The target was the small ribosomal subunit protein bS20 from unclassified Elusimicrobiota.

Target sequence: MAKLKTGRHTGSLKQARKSKRQQKFNRNVKFNIRVAIKTLRKAVTDKNTEAIKKALSEAVSKIDKAAKHNIFHPNASNRKKSQMMRLASGASK

Starting minibinder, 91 residues: SPRTPEEAAEELIRAIREKLRGYPEEETERLVREAEELMREMTDEDVKLALLRLGADEMEDAEPEEALELAEDIVETLKEAVRKEKEERAQ

This is the structural model for those sequences.
């Protein structure tokens, strides 16, 4: 049997702390997307064309950030952006 | 993807029930009934289709720990839409 490095406590703790920080980052990114989508829904309800355009741009930007950081698979990001564009288009006329 | 507000409503209600199976059934059905009432009150069919279509998609994609808050956000949006329509009609 090949000799393996085992019991590397310092490395395991470092990896655990990095994983925890990444989880918090991912939650914050997802939260910001939810806030942006909430803002877009409100603008759609108000039929406010300028607010819709601004909120759509912000939502797309945050969704792209999630894809860039591998929080969303590219397919999921593209689907979500299409959903945002459809929401904005259907209400803004 | 739903093409009518009725289809989108059915998809949203189904998704809410599915994602909230871990919650008390009474609470889930209260949210469902509230959503259904608001959908019946909404008159702007384009806005209704857009909001319900998005809501259904969001609920289907949601993680279990996010599902209740998301469903509540969707219902709140429907309330705001109905309130806005009633204000416009009163003017």
């Amino acid at each position: 049997m090949a000799k393996l490095k085992t019991g590397r406590h310092t490395g395991s703790l470092k990896q655990a702390r990095k994983s925890k920080r990444q989880q918090k980052f991912n939650r914050n990114v997802k939260f910001n997307i939810r806030v942006a989508i909430k803002t877009l829904r409100k603008a759609v309800t108000d039929k406010n064309t300028e607010a819709i355009k601004k909120a759509l741009s912000e939502a797309v930007s945050k969704i792209d950030k999630a894809a860039k950081h591998n929080i969303f698979h590219p397919n999921a990001s593209n689907r979500k952006k299409s959903q945002m564009m459809r929401l904005a288009s259907g209400a803004s006329k | 993807s739903p093409r009518t507000p009725e289809e989108a409503a059915e998809e949203l209600i189904r998704a809410i029930r599915e994602k909230l199976r871990g919650y008390p059934e009474e609470e889930t059905e209260r949210l469902v009934r509230e959503a259904e009432e608001l959908m019946r009150e909404m008159t702007d069919e384009d806005v209704k289709l857009a909001l319900l279509r998005l809501g259904a998609d969001e609920m289907e994609d949601a993680e279990p720990e996010e599902a209740l808050e998301l469903a509540e956000d969707i219902v709140e949006t429907l309330k705001e839409a109905v309130r806005k329509e009633k204000e416009e009609r009163a003017q």

The starting design laid its third and fourth helices against a largely helical, positively charged face of the target. On binder helix 3, Leu51 rested on the target's Arg41 and Val44, and Leu54 on its Arg41, Met84 and Leu87. Around them, binder Glu58, Asp61, Glu69 and Asp73 formed salt bridges with target Arg41, Arg79, Arg34 and Lys38, respectively. Binder Lys84 reversed that polarity, pairing with target Asp46.

All structures and binding outcomes here were computed, not measured in the lab. Each variant was made from the template, meaning the best design up to that point.

## Variant 1

E58Q with D73S was predicted to be strongly deleterious. The binder's salt bridges from these positions to target Arg41 and Lys38 gave way to hydrogen bonds with Arg41, although binder Glu76 picked up Lys38. Neutral side chains probably complemented this basic surface less well, but the cost could not be assigned to either change.

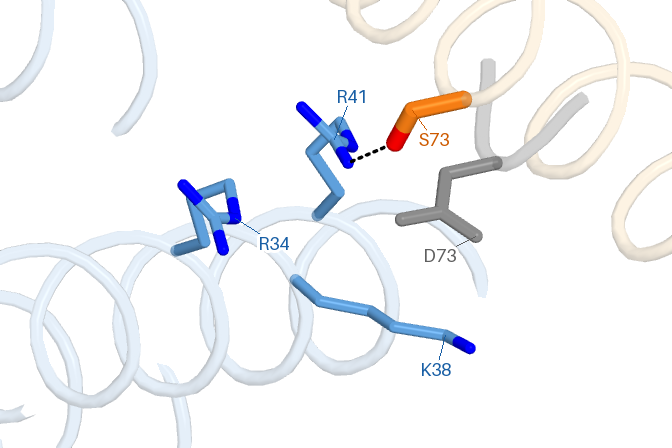
D73S is shown near target Arg34, Lys38 and Arg41, with the old side chain gray, the new one orange and target residues blue. Each close-up shows one of several predicted models, with close polar atoms joined by dashes; only those that persist from model to model count as bonds in the text.

## Variant 2

D46L, E66Y and K84E together were predicted to be severely deleterious, leaving no reliable bound arrangement. Binder Asp46 and Glu66 had only grazed the target, whereas Lys84 had paired with target Asp46. A glutamate facing that acid could have turned attraction into repulsion.

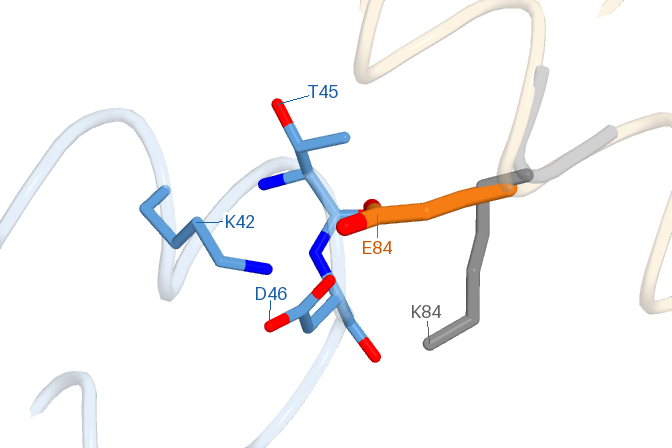
K84E is overlaid on the template's pose beside target Lys42, Thr45 and Asp46.

## Variant 3

The prediction for A50S with L51Y was strongly deleterious, and the binder could not be placed with confidence. Its Ala50 had brushed target Leu87, and its Leu51 had nestled against target Arg41 and Val44. Tyrosine may have been too bulky there, though the polar serine could also have contributed.

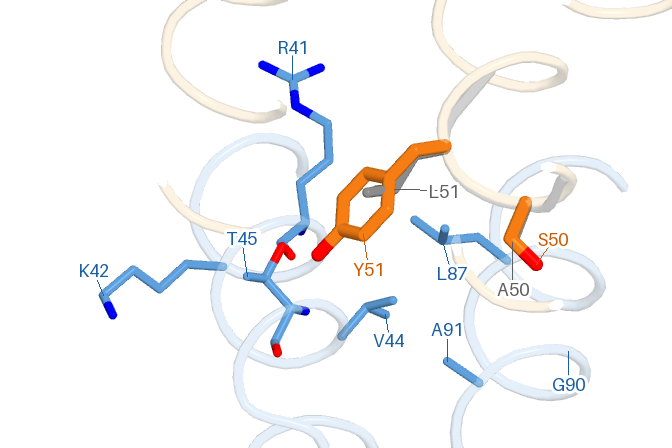
L51Y and A50S are overlaid on the template's pose with target Arg41, Lys42, Val44, Thr45, Leu87, Gly90 and Ala91.

## Variant 4

Combining E58G and D73V was predicted to be highly deleterious, with no dependable model of the complex. Neither replacement could keep the salt bridges to target Arg41 and Lys38. Glycine and valine are also relatively poor helix formers, which may have compounded the loss of charge.

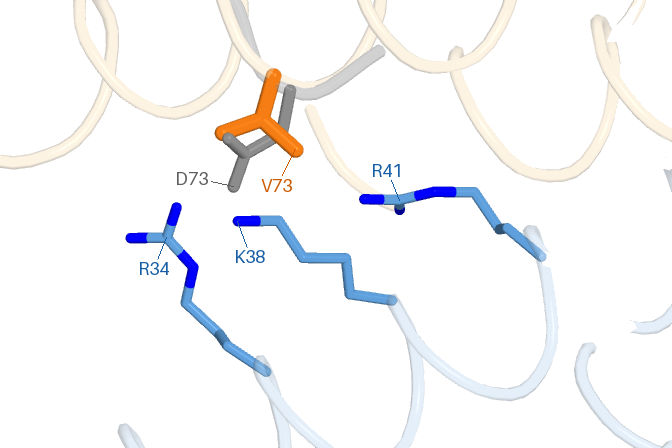
D73V is superimposed on the template's pose near target Arg34, Lys38 and Arg41.

## Variant 5

D46Y with A50Q was predicted to be beneficial, and both entered the template. Where the shorter side chains had hardly reached the target, binder Tyr46 now lay on target Gly90 and binder Gln50 on target Leu87. Glycine leaves a helix surface exposed, which plausibly suited an aromatic ring.

Elsewhere, binder Leu54 traded target Met84 for Leu40, binder Glu58 reached target Ile37, and binder Asp61 paired with target Lys80. Losses included binder Glu69's bridge to target Arg34.

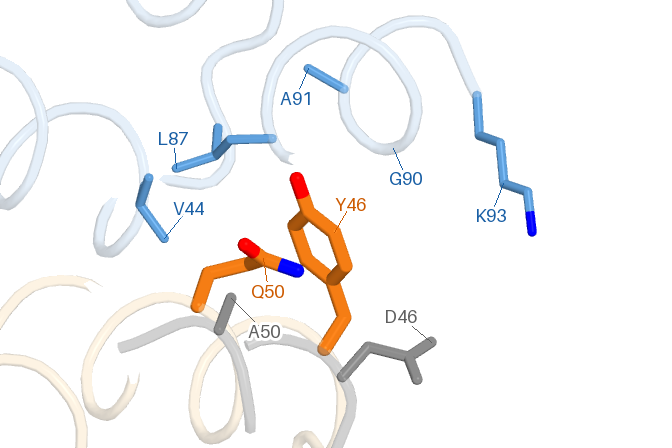
D46Y and A50Q appear with target Val44, Leu87, Gly90, Ala91 and Lys93.

## Variant 6

Y46I, E66D and L70Y were jointly predicted to be deleterious. Binder Ile46 lost the contact with target Gly90, and position 66 switched its salt bridge from target Arg34 to Lys30. Binder Tyr70 leaned on target Arg34 as leucine had. The lost packing may have mattered, as may the loss of binder Thr77's hydrogen bond to target Arg41.

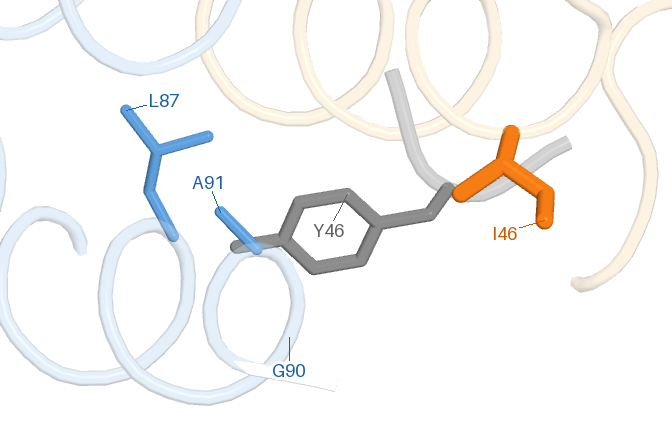
Y46I is shown beside target Leu87, Gly90 and Ala91.

## Variant 7

For R53S with E58D, the predicted effect was deleterious. Binder Ser53 removed a positive charge near target Arg86 and made a backbone hydrogen bond with target Gln83. Binder Asp58 kept the contacts with target Ile37 and Arg41 and added a bridge to Lys80. These apparently favorable contacts did not explain the result, although binder Thr77 again lost its hydrogen bond.

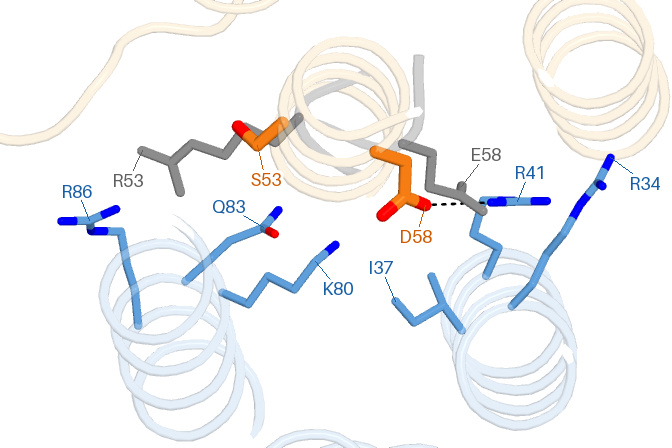
E58D and R53S appear among target Arg34, Ile37, Arg41, Lys80, Gln83 and Arg86.

## Variant 8

E58L, E66D and L70V were predicted to be strongly deleterious as a set, and no trustworthy pose emerged. Leucine could not reproduce binder Glu58's salt bridge to target Arg41, a plausible cause. The other changes shortened side chains that had both engaged target Arg34.

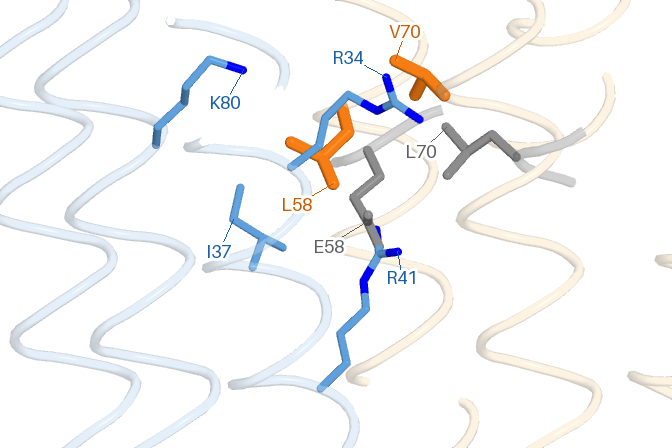
E58L and L70V are shown with target Arg34, Ile37, Arg41 and Lys80.

## Variant 9

L70Q with E80A was predicted to be neutral, so the template stayed. Binder Leu70 had rested on target Arg34 and binder Glu80 on target Thr45, and their replacements made only glancing contact. Binder Glu88 also lost its bridge to target Lys47. These contacts seemed to contribute little.

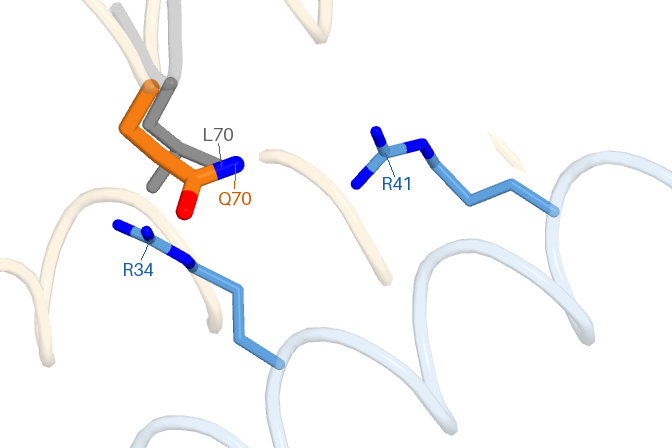
L70Q is shown next to target Arg34 and Arg41.

## Variant 10

The pair E66D and E80R was predicted to be neutral and was not carried forward. Binder Asp66 kept the salt bridge to target Arg34. Binder Arg80 lay against target Lys42 and Thr45 and paired with target Asp46, but repulsion from Lys42 and lost packing by binder Leu70 and Lys84 may have offset that gain.

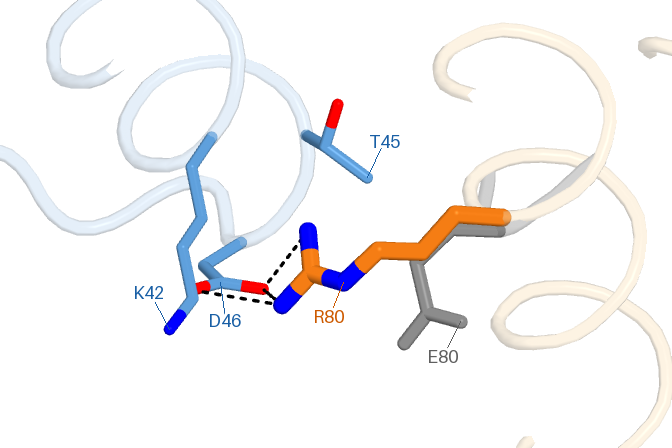
E80R appears beside target Lys42, Thr45 and Asp46.

## Variant 11

Introducing E66V and D73F was predicted to be severely deleterious, and the binder's placement became uncertain. Its salt bridges from these positions to target Arg34 and Lys38 were no longer possible. Nonpolar side chains were probably poor partners for those charged groups.

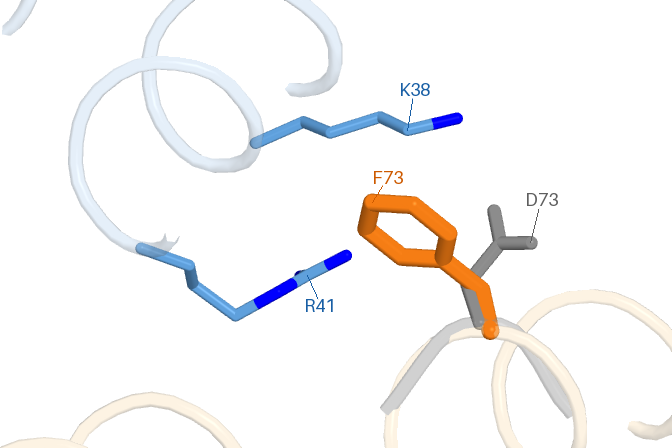
D73F is overlaid on the template's pose near target Lys38 and Arg41.

## Variant 12

Q50L, T77W and K84Q gave a strongly deleterious prediction, without a credible complex. In the template, binder Gln50 had touched target Leu87, binder Thr77 had hydrogen-bonded to target Arg41, and binder Lys84 had paired with target Asp46. Crowding by tryptophan and loss of the lysine's charge were both possible causes.

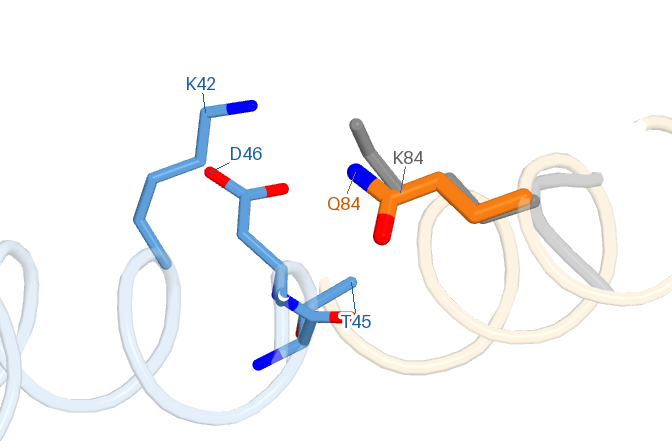
K84Q is superimposed on the template's pose with target Lys42, Thr45 and Asp46.

## Variant 13

K84H with E88D was predicted to be highly deleterious, and no binding mode could be assigned confidently. Binder Lys84 and Glu88 had bridged to target Asp46 and Lys47, respectively. Since the latter bridge had vanished harmlessly in variant 9, suspicion fell more on the shorter, mostly uncharged histidine.

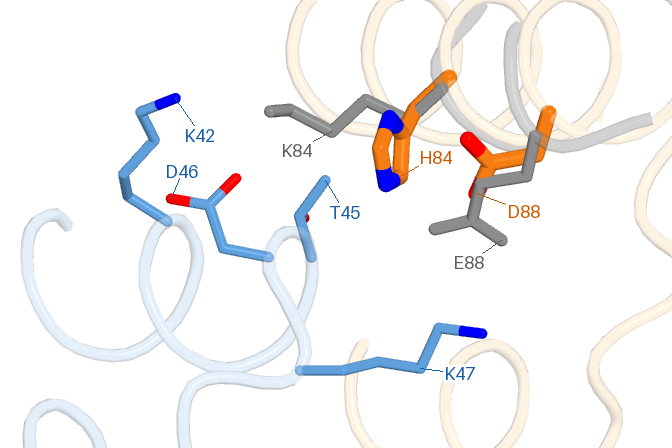
K84H and E88D are overlaid on the template's pose beside target Lys42, Thr45, Asp46 and Lys47.

## Variant 14

Together, L54R and E80A were predicted to be strongly deleterious, yielding no reliable pose. Binder Leu54 had sat among target Leu40, Arg41 and Leu87, so arginine would have brought positive charge into a largely nonpolar site beside another arginine. It was the likelier cause, because E80A had been tolerated in variant 9.

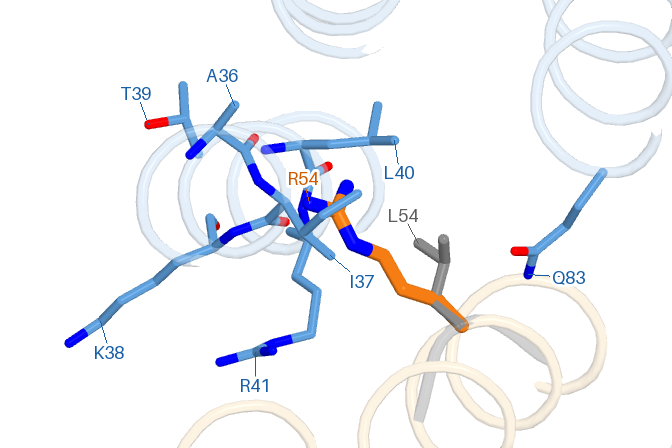
L54R is overlaid on the template's pose with target Ala36, Ile37, Lys38, Thr39, Leu40, Arg41 and Gln83.

## Variant 15

The predicted effect of Y46I with E58L was severely deleterious, and the complex could not be modelled confidently. The binder gave up both the ring on target Gly90 and the acid paired with target Arg41. Either loss could have contributed.

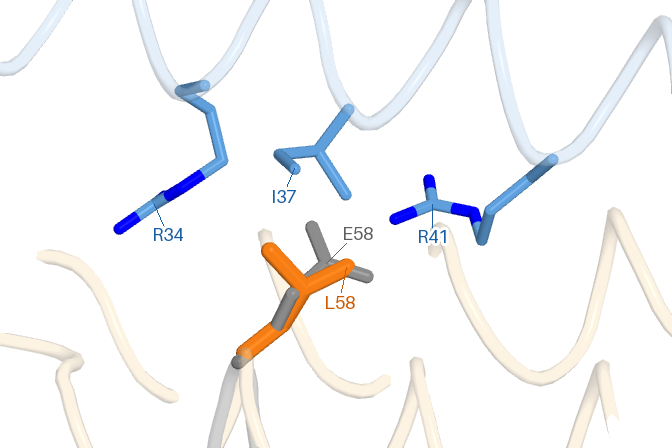
E58L is superimposed on the template's pose near target Arg34, Ile37 and Arg41.

## Variant 16

L54T with I74D was predicted to be beneficial, and this variant became the template. Binder Ile74 had scarcely met target Arg41, whereas Asp74 formed a salt bridge with it. Binder Thr54 only skimmed the site that leucine had occupied, while binder Tyr46 gained a hydrogen bond to the backbone of target Arg86. The new charge pair may have outweighed the lost packing, although neither change was tried alone.

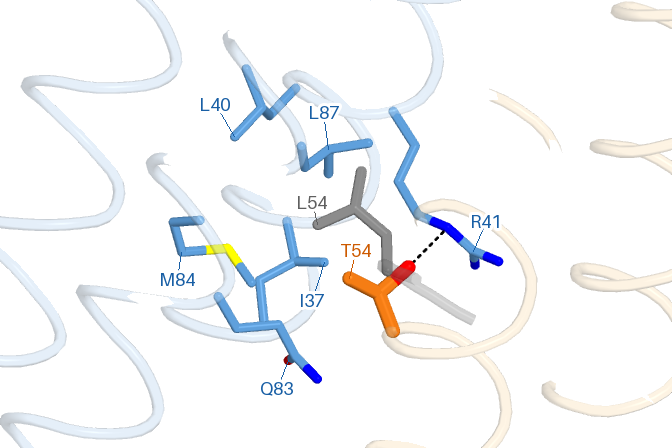
L54T appears among target Ile37, Leu40, Arg41, Gln83, Met84 and Leu87.

## Variant 17

Y46K with E66D was predicted to be strongly deleterious. Binder Tyr46 had covered target Ser89, Gly90 and Lys93, but lysine found no stable partner. The binder shifted, and position 66 paired with target Arg79 instead of Arg34. As E66D had been tolerated in variant 10, on an earlier template, replacing the ring with a positive charge near target Arg86 and Lys93 seemed the likelier problem.

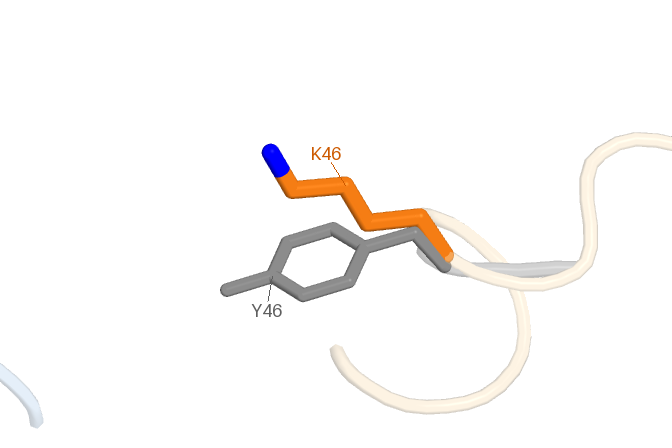
Y46K is shown with the old binder laid onto the new pose and no target residue near enough to draw.

## Variant 18

Y46D, Q50A and T54F were predicted to be beneficial together, and all were carried forward. Binder Phe54 packed against target Ile37, Arg41, Gln83, Met84 and Leu87, suggesting that its ring filled a site threonine had left largely vacant. The other changes restored the binder's starting Asp46 and Ala50, now touching target Lys93 and Gly90, respectively. Binder Glu58 also moved its bridge from target Lys80 back to Arg41. The ring's own contribution was not isolated.

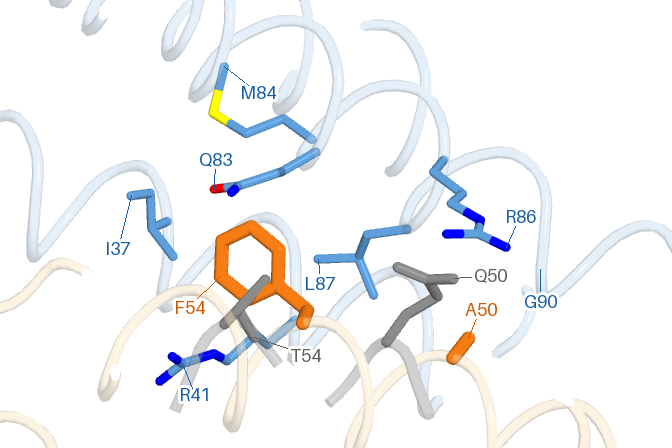
T54F and Q50A are shown with target Ile37, Arg41, Gln83, Met84, Arg86, Leu87 and Gly90.

## Variant 19

For F54K with D73P, the prediction was highly deleterious, with no dependable bound structure. Lysine replaced the binder's well-packed ring with a positive charge near target Arg41. Proline removed the acid that had bridged to target Arg34 and rested on Lys38, and it may also have distorted binder helix 4.

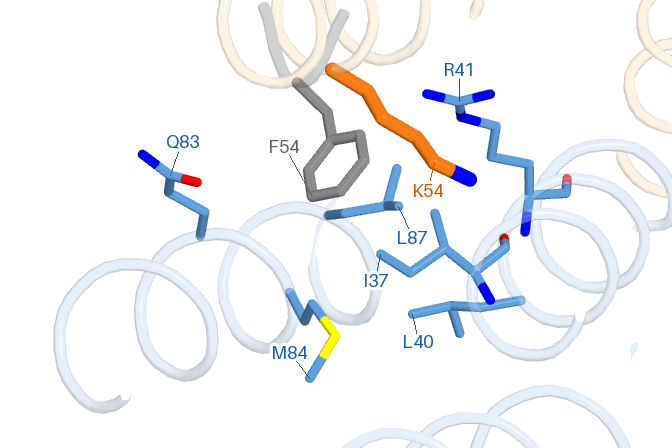
F54K is overlaid on the template's pose among target Ile37, Leu40, Arg41, Gln83, Met84 and Leu87.

## The resulting design

Variant 18 was the best overall, with a confidently modelled interface predicted to be far better than the starting one. Because positions 46 and 50 had reverted, its only net changes were L54F and I74D.

Final sequence: SPRTPEEAAEELIRAIREKLRGYPEEETERLVREAEELMREMTDEDVKLALLRFGADEMEDAEPEEALELAEDDVETLKEAVRKEKEERAQ

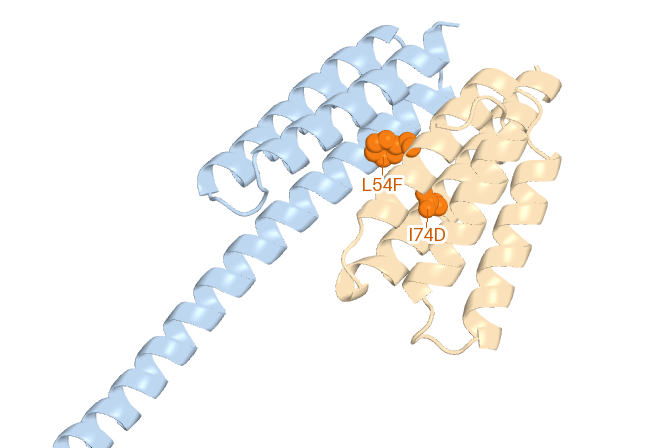
The whole final complex is shown with the target pale blue, the binder pale orange and the side chains changed by L54F and I74D as orange spheres.

## What the predictions favored

The predictions favored a nonpolar center surrounded by acids. In the best design, binder Phe54 covered the patch around target Ile37, Met84 and Leu87. Target Arg41 was held by salt bridges from binder Glu58 and Asp74 and by packing from binder Leu51, Phe54 and Thr77. Further out, binder acids at 61, 66, 69, 73 and 76 met the target's lysines and arginines, while binder Lys84 lay against target Thr45 and Asp46.

The results supported keeping binder Glu58, Asp73 and Lys84. Every variant that replaced one was predicted to be deleterious, even with aspartate at 58, although other changes always came along. Binder positions 70 and 80 appeared more permissive, and 46 and 50 worked as either tyrosine with glutamine or aspartate with alanine.

With the same caution about combined changes, the predictions argued against positive charge at binder positions 46 and 54, bulky aromatics at 51 and 77, uncharged residues at 58 and 73, and glycine or proline at those helical sites.